# Mutations in an antibody Fv modelled against a DPANN group acylphosphatase

Target acylphosphatase: MAIKRVCMVLKGKVQGVFFRDFAKQNANKLGIVGYAKNLRNGDLEIVAQGEGGKVEEFMRLCKRGPIFAKVETVEANDEDIESEDEYEFFDIRYS

Starting Fv (heavy chain H:, light chain L:, each numbered sequentially): VH: EVQLQESGPGLVKPSQSLSLTCTVTGYSITIGYSWNWLRQLPGNKLEWMGYIDYDVIIIYNPSLKRRISITRDTSKNQFFLQLNSVTTEDTATYYCARGKTKGLSYIDYWGQGTSVTVSS VL: DIQMTQTTSSLSASLGDRVTISCRASQDVKKRLNWYQQKPDGTVKLLIYYASNLYSGVPSRFSGSGSGTDYSLTISNLDQDDIATYFCQQFDPFRSTFGGGTKLEIK

Backbone model:
Amino acid sequence: MAIKRVCMVLKGKVQGVFFRDFAKQNANKLGIVGYAKNLRNGDLEIVAQGEGGKVEEFMRLCKRGPIFAKVETVEANDEDIESEDEYEFFDIRYS
Amino acid sequence: EVQLQESGPGLVKPSQSLSLTCTVTGYSITIGYSWNWLRQLPGNKLEWMGYIDYDVIIIYNPSLKRRISITRDTSKNQFFLQLNSVTTEDTATYYCARGKTKGLSYIDYWGQGTSVTVSS
Amino acid sequence: DIQMTQTTSSLSASLGDRVTISCRASQDVKKRLNWYQQKPDGTVKLLIYYASNLYSGVPSRFSGSGSGTDYSLTISNLDQDDIATYFCQQFDPFRSTFGGGTKLEIK
Repeated sequence: MAIKRVCMVLKGKVQGVFFRDFAKQNANKLGIVGYAKNLRNGDLEIVAQGEGGKVEEFMRLCKRGPIFAKVETVEANDEDIESEDEYEFFDIRYS
Repeated sequence: EVQLQESGPGLVKPSQSLSLTCTVTGYSITIGYSWNWLRQLPGNKLEWMGYIDYDVIIIYNPSLKRRISITRDTSKNQFFLQLNSVTTEDTATYYCARGKTKGLSYIDYWGQGTSVTVSS
Repeated sequence: DIQMTQTTSSLSASLGDRVTISCRASQDVKKRLNWYQQKPDGTVKLLIYYASNLYSGVPSRFSGSGSGTDYSLTISNLDQDDIATYFCQQFDPFRSTFGGGTKLEIK
């Protein structure tokens, strides 16, 4: 599959459970770049860019989440990629 | 055998929301597969709208992202489409369908389709 | 984004004929391409997946071929029941795109 960029919003118990670290570790294993960011409403935003099959695998891992998370839903869509160089690594974003 | 049946109003006024129900029999929507909404616009234009899968991963067509919501009710084995702020360009035949996204991907069971007209 | 083009919108053939319906992708889809049949009553069935795999219960007179950007569906020994519109589909877990369809008529 081609390179994909997917924006995901995870709902449930997803903050305060080391989720962003979990996401970064799995992204690195799968060759995924992008970021994970806590949202003010309690949701988790993840942008994932990589080979489409790996992005899907990453999304499944995020649905399971780290041990103390409870991911109720993942809502996602692909995005147009204007530059593949926009992300060089998977970043944890604050604020 | 797996069967899908669309239901909902056939006429919706512009600017309102379109709401459809897909009732699934013969397979639990929580066990596997993706549960898709599609539509056929005038001129044979088939458009995939999005899905909710067995694990509550919801994927939308980017062209509809701002207006679409797909949800489910596992106690009734149903999943739902809501399309907000409709215009006459949303007049179409709407289908619900079972898909497979892992491995060799396809859509194998389709509902009968339900006609929806957006008109004053 | 990937566009699927079926340049032939309508095709007329005789019973017993062999017909080929073409589909072109705007980029390499690596055989992730399916074919569907839509009957005049609106009923839709999967025929072919992954470019050439025959779906269970589909008659063997249907076959699919192609790679890269160019794909085709072949219907051998054309039957009255084959009156339908045929759609190709690129499938991606994050988006799916259909061709414009090819309507097959029997003269």

All structures and binding outcomes described here come from computational prediction, not measurement.

## Trial 1: L:Pro93 to Phe

Mutating L:Pro93 to Phe in CDR-L3 gives predicted tighter binding than the starting Fv. Proline packs against target Glu56, whereas phenylalanine also reaches target Met59, plausibly covering more nonpolar helix surface. H:Asp55 loses its salt bridge to target Lys63, but the variant still becomes the working design.

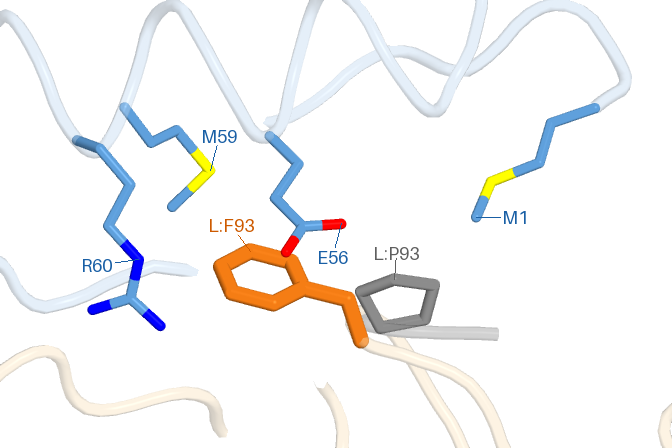
L:Pro93 to Phe near target Glu56, Met59 and Arg60, with the old side chain gray, the new one orange and target residues blue. The close-ups each come from a single predicted structure, whose polar contacts are dashed; the discussion ignores those that don't recur across predictions.

## Trial 2: H:Ile57 to Asn

With H:Ile57 to Asn in CDR-H2, the Fv is much less likely to bind, by the model. Isoleucine rests on target Met59, Arg60 and Lys63, and the variant cannot be placed reliably. A polar amide probably suits this methionine and these aliphatic stems poorly.

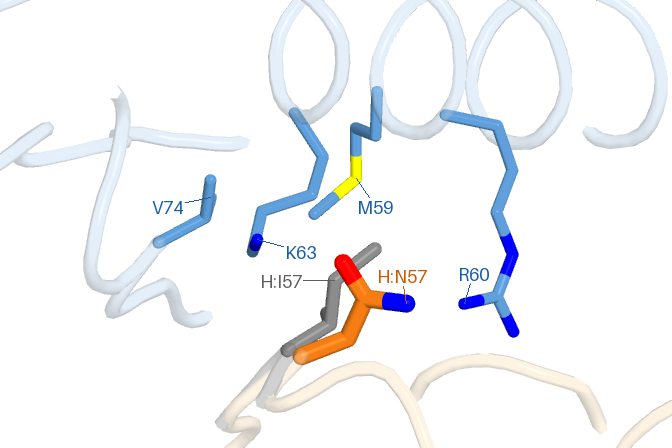
H:Ile57 to Asn, overlaid on the earlier pose, with target Met59, Arg60, Lys63 and Val74.

## Trial 3: H:Ile59 to Met and H:Lys100 to Arg

H:Ile59 to Met and H:Lys100 to Arg together strengthen predicted binding. In CDR-H2, isoleucine only grazes target Met59 and Ala76, while the longer methionine lies against the strand at Ala76 and Asn77. Neither residue at H:100, in CDR-H3, makes steady contact. Methionine is thus the likelier contributor, though it is not tested alone. Both mutations enter the working design.

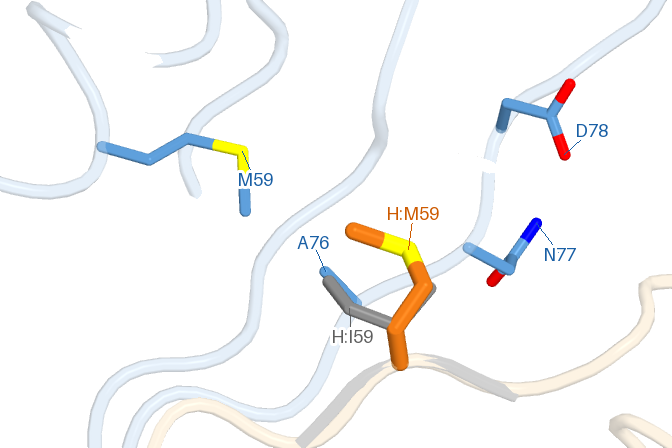
H:Ile59 to Met with target Met59, Ala76, Asn77 and Asp78.

## Trial 4: L:Arg32 to Tyr

L:Arg32 to Tyr leaves predicted binding essentially unchanged. Neither side chain at this CDR-L1 position engages the target consistently, which may explain the tolerance. The working design keeps arginine.

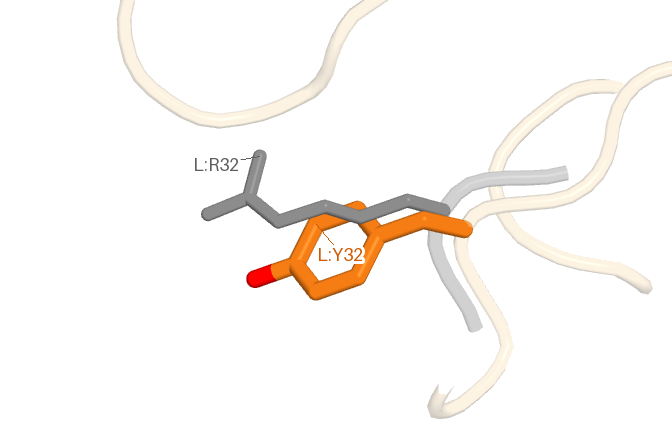
L:Arg32 to Tyr, with no target residue near enough to draw.

## Trial 5: H:Met59 to Ile and L:Phe93 to Pro

After the reversions H:Met59 to Ile and L:Phe93 to Pro, the Fv is predicted to bind far more weakly. H:59 trades target Asn77 for Met59, L:93 lets go of target Met59, and L:Phe94 loses target Lys4 and Gly52. H:Arg100 is still present, so it appears insufficient to sustain the earlier gains. The reversions are dropped.

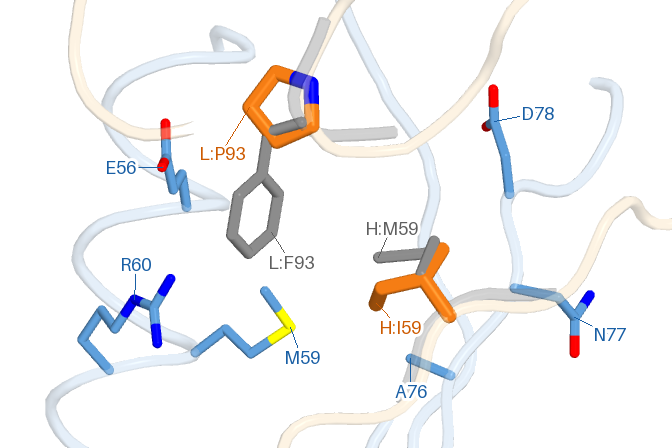
H:Met59 to Ile and L:Phe93 to Pro with target Glu56, Met59, Ala76 and Asn77.

## Trial 6: H:Ile58 to Lys and L:Phe93 to Gln

Combining H:Ile58 to Lys with L:Phe93 to Gln makes binding much less likely, by the model. Lysine preserves the backbone hydrogen bonds to target Val74 and Ala76 and adds a salt bridge to Glu75. However, glutamine leaves target Glu56 and Met59, and H:Val56 loses its backbone bond to Val74. The new charge pair does not rescue the variant, and either mutation may be responsible.

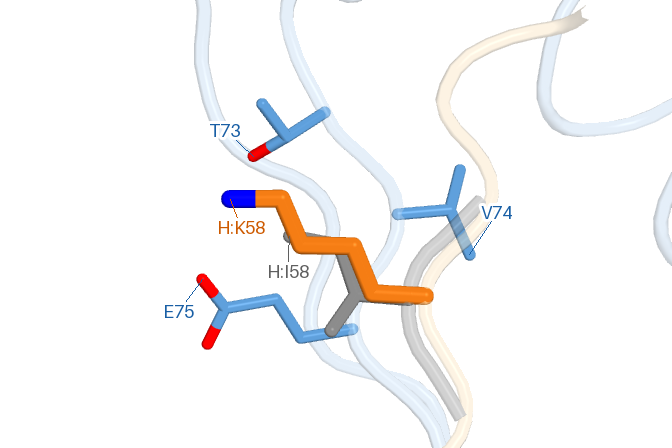
H:Ile58 to Lys with target Thr73, Val74 and Glu75.

## Trial 7: H:Gly32 to Glu and H:Ile57 to Leu

The Fv carrying H:Gly32 to Glu and H:Ile57 to Leu is predicted to bind more tightly. H:32, in CDR-H1, has no stable contact before or after. Leucine exchanges target Met59 and Arg60 for Val74 while retaining Lys63. H:Asp53 switches its salt bridge from target Arg60 to Lys63, which H:Asp55 now also pairs with. This rearrangement may underlie the gain, although the mutations are not separated. The working design takes both.

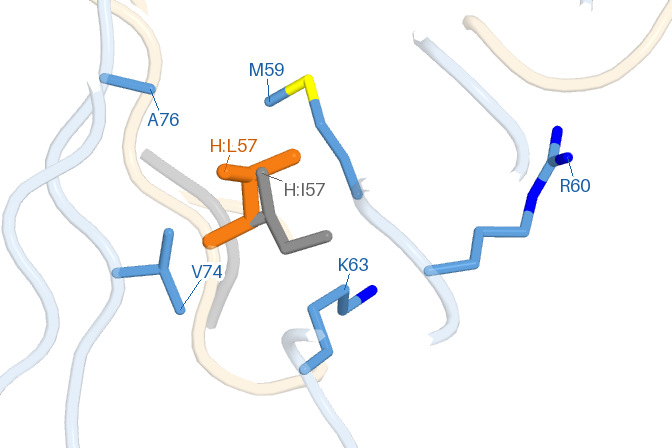
H:Ile57 to Leu with target Met59, Arg60, Lys63 and Val74.

## Trial 8: H:Leu57 to Ser

Predicted binding weakens sharply with H:Leu57 to Ser. Leucine spans target Lys63 and Val74, but the serine variant has no dependable binding geometry. Together with the asparagine result, this suggests a need for hydrophobic bulk between helix and strand. Leucine stays.

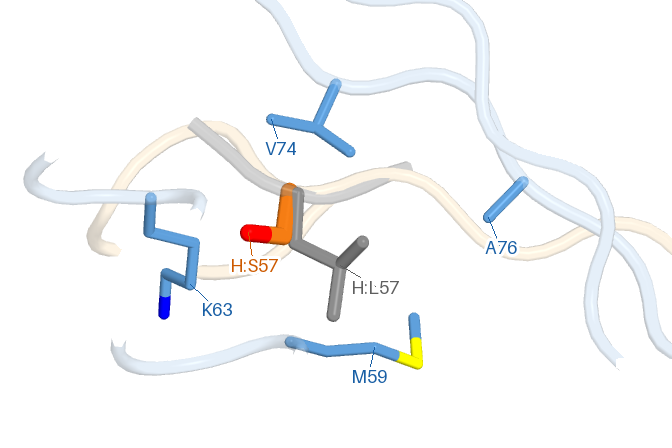
H:Leu57 to Ser, overlaid on the earlier pose, with target Met59, Lys63, Val74 and Ala76.

## Trial 9: L:Phe94 to Trp

L:Phe94 to Trp in CDR-L3 yields a variant that is less likely to bind, by the model. Both rings contact target Lys4, Val6, Gly52, Val55 and Glu56, and tryptophan gains Met59 while losing Asp78. The larger indole may fit this partly hydrophobic site less well, though the contacts give no clear cause. Phenylalanine is retained.

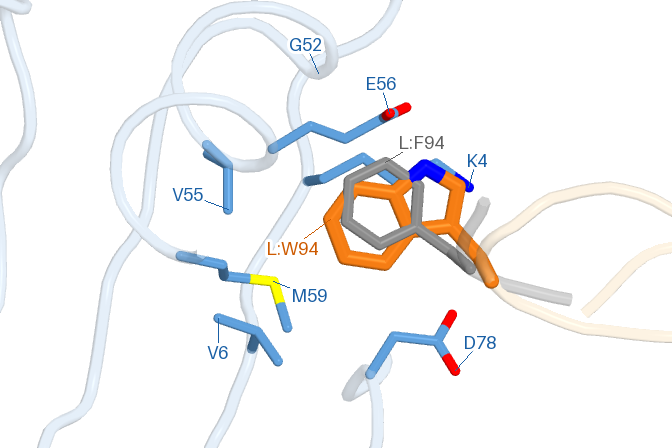
L:Phe94 to Trp with target Lys4, Val6, Gly52, Val55, Glu56, Met59 and Asp78.

## Trial 10: L:Asp92 to Glu and L:Phe93 to Ser

Pairing L:Asp92 to Glu with L:Phe93 to Ser leads to much weaker predicted binding. Glutamate forms a backbone hydrogen bond with target Lys4, which aspartate only brushes. Serine abandons target Glu56 and Met59. Loss of aromatic packing is a plausible cause, as in the other variants that replace L:Phe93, although each carries a second mutation.

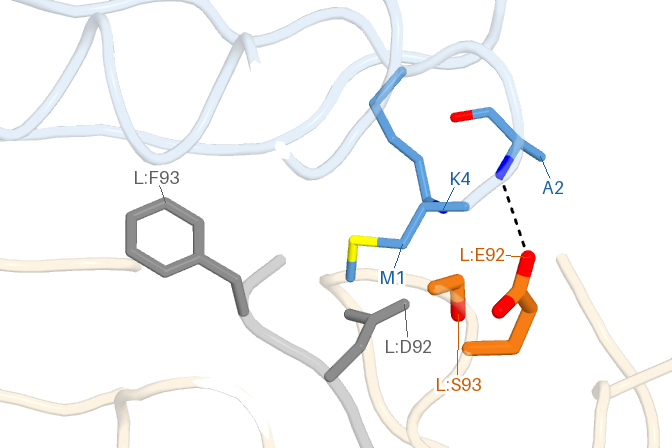
L:Asp92 to Glu and L:Phe93 to Ser, with the old binder overlaid on the new pose, near target Met1, Ala2 and Lys4.

## Trial 11: H:Val56 to Arg and L:Arg95 to Lys

With H:Val56 to Arg and L:Arg95 to Lys, the Fv is predicted to bind more weakly. Arginine at H:56 keeps the backbone bond to target Val74 but packs on Thr73 instead of Lys63, Val71 and Glu72. H:Asp53 and H:Asp55 both release target Lys63, perhaps disturbed by the added positive charge. In CDR-L3, lysine pairs with target Asp78 but not Asp80, whereas arginine reaches both. Either change could matter, and neither is kept.

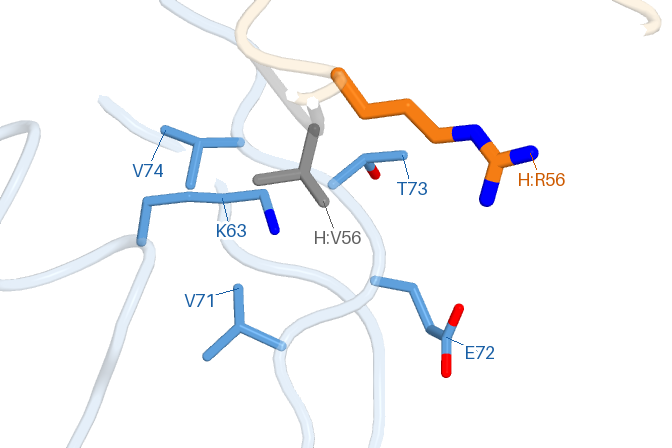
H:Val56 to Arg with target Lys63, Val71, Glu72, Thr73 and Val74.

## Trial 12: H:Ile58 to Leu

H:Ile58 to Leu makes the Fv far less likely to bind, by the model. The backbone bonds to target Val74 and Ala76 persist, but packing on Thr73 disappears, and H:Val56 loses target Lys63 and Glu72. Isoleucine's β-branch may favor the extended conformation needed for strand pairing, a feature that leucine and lysine both lack. Isoleucine remains.

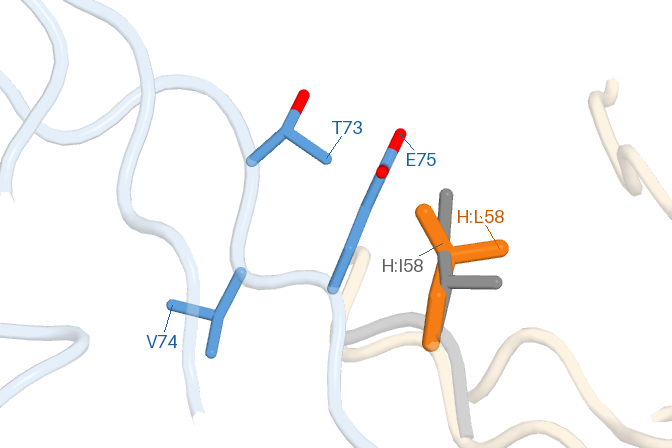
H:Ile58 to Leu with target Thr73, Val74 and Glu75.

## Trial 13: H:Asp55 to Trp

Much weaker binding is predicted for H:Asp55 to Trp in CDR-H2. Tryptophan packs against target Lys63 and Arg64 but forfeits aspartate's salt bridge to Lys63. This basic patch seems to favor a complementary charge over added bulk, and the working design is unchanged.

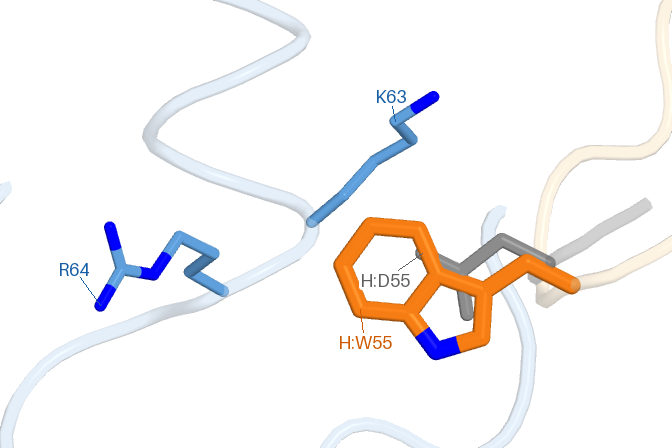
H:Asp55 to Trp with target Lys63 and Arg64.

## Trial 14: H:Tyr60 to Asn and H:Thr101 to Arg

H:Tyr60 to Asn with H:Thr101 to Arg greatly lowers the likelihood of binding, by the model. Asparagine keeps the backbone pairing with target Ala76 and hydrogen-bonds to Glu75 and Asn77, but loses tyrosine's packing on Glu75. In CDR-H3, threonine's marginal contact with target Glu56 vanishes. Exposed polar bonds may be a poor substitute for the ring, though the arginine could also contribute.

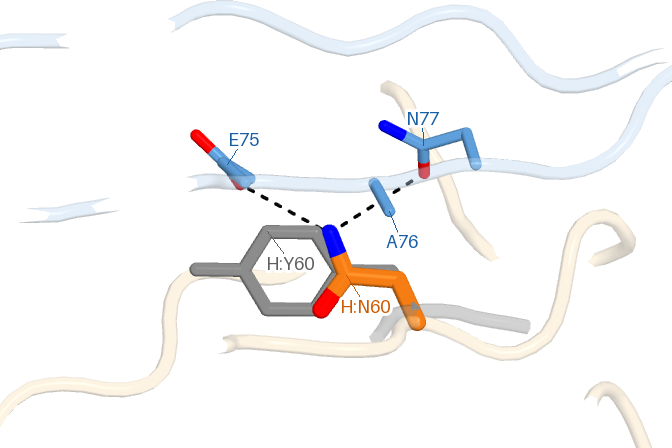
H:Tyr60 to Asn with target Glu75, Ala76 and Asn77.

## Trial 15: H:Leu57 to Trp and L:Asp92 to Arg

The double mutant H:Leu57 to Trp and L:Asp92 to Arg is predicted to bind far more weakly. Its position on the target is too uncertain to assign contacts. Tryptophan may overfill leucine's site by target Lys63 and Val74, or arginine may be repelled by target Lys4. Both are discarded.

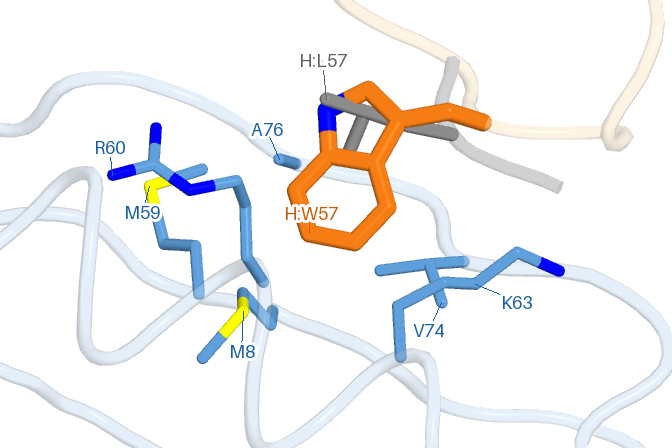
H:Leu57 to Trp with target Met59, Arg60, Lys63 and Val74.

## Trial 16: H:Asp53 to Asn and H:Tyr60 to Met

Given H:Asp53 to Asn and H:Tyr60 to Met, the Fv is much less likely to bind, by the model. Neutral asparagine loses the salt bridge to target Lys63, and H:Leu57 also disengages from that lysine. Methionine preserves tyrosine's contacts with target Glu75 and Ala76. The contacts therefore point toward the lost charge, without excluding a role for the ring. Neither mutation is adopted.

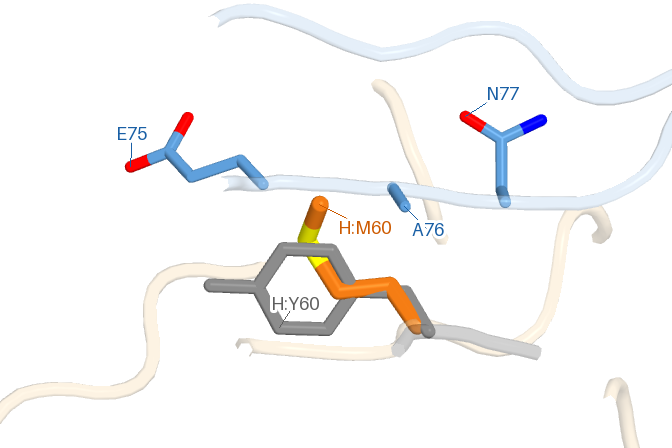
H:Tyr60 to Met with target Glu75, Ala76 and Asn77.

## Final design

The best design is that of trial 7, carrying H:Gly32 to Glu, H:Ile57 to Leu, H:Ile59 to Met, H:Lys100 to Arg and L:Pro93 to Phe. It is predicted to bind much more tightly than the starting Fv, with a confidently modelled interface.

Final sequence: VH: EVQLQESGPGLVKPSQSLSLTCTVTGYSITIEYSWNWLRQLPGNKLEWMGYIDYDVLIMYNPSLKRRISITRDTSKNQFFLQLNSVTTEDTATYYCARGRTKGLSYIDYWGQGTSVTVSS VL: DIQMTQTTSSLSASLGDRVTISCRASQDVKKRLNWYQQKPDGTVKLLIYYASNLYSGVPSRFSGSGSGTDYSLTISNLDQDDIATYFCQQFDFFRSTFGGGTKLEIK

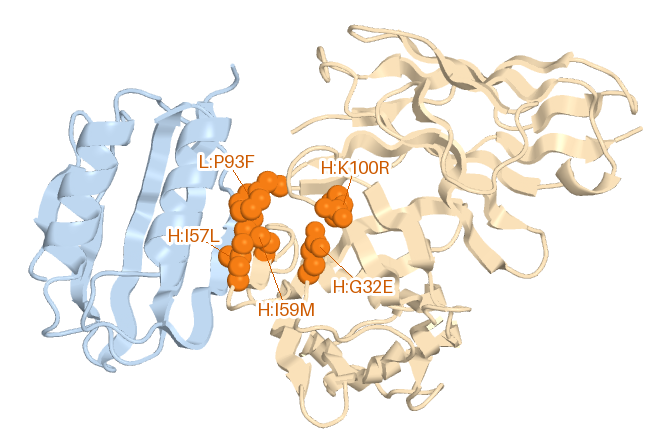
The final complex, with the target pale blue, the binder pale orange and side chains that differ from the start as orange spheres.

## What the predictions favor

CDR-H2 and CDR-L3 carry the modelled interface. The backbones of H:Val56, H:Ile58 and H:Tyr60 pair with the target strand at Val74 and Ala76. The predictions favor a medium-sized aliphatic residue at H:57, isoleucine at H:58, and acidic residues at H:53 and H:55 facing target Lys63. In CDR-L3, they favor phenylalanine at L:93, over target Glu56 and Met59, and at L:94, beside target Val6 and Val55.

Support for H:Asp53, H:Val56, H:Met59, H:Tyr60 and L:Arg95, which pairs with target Asp78 and Asp80, comes only from combined mutations. The roles of H:Glu32 and H:Arg100 are unresolved.

The predictions argue against small polar residues at H:57, leucine at H:58, and tryptophan at H:55 or L:94. They also discourage giving up nonpolar packing, since new hydrogen bonds or salt bridges do not rescue the variants here that lose it.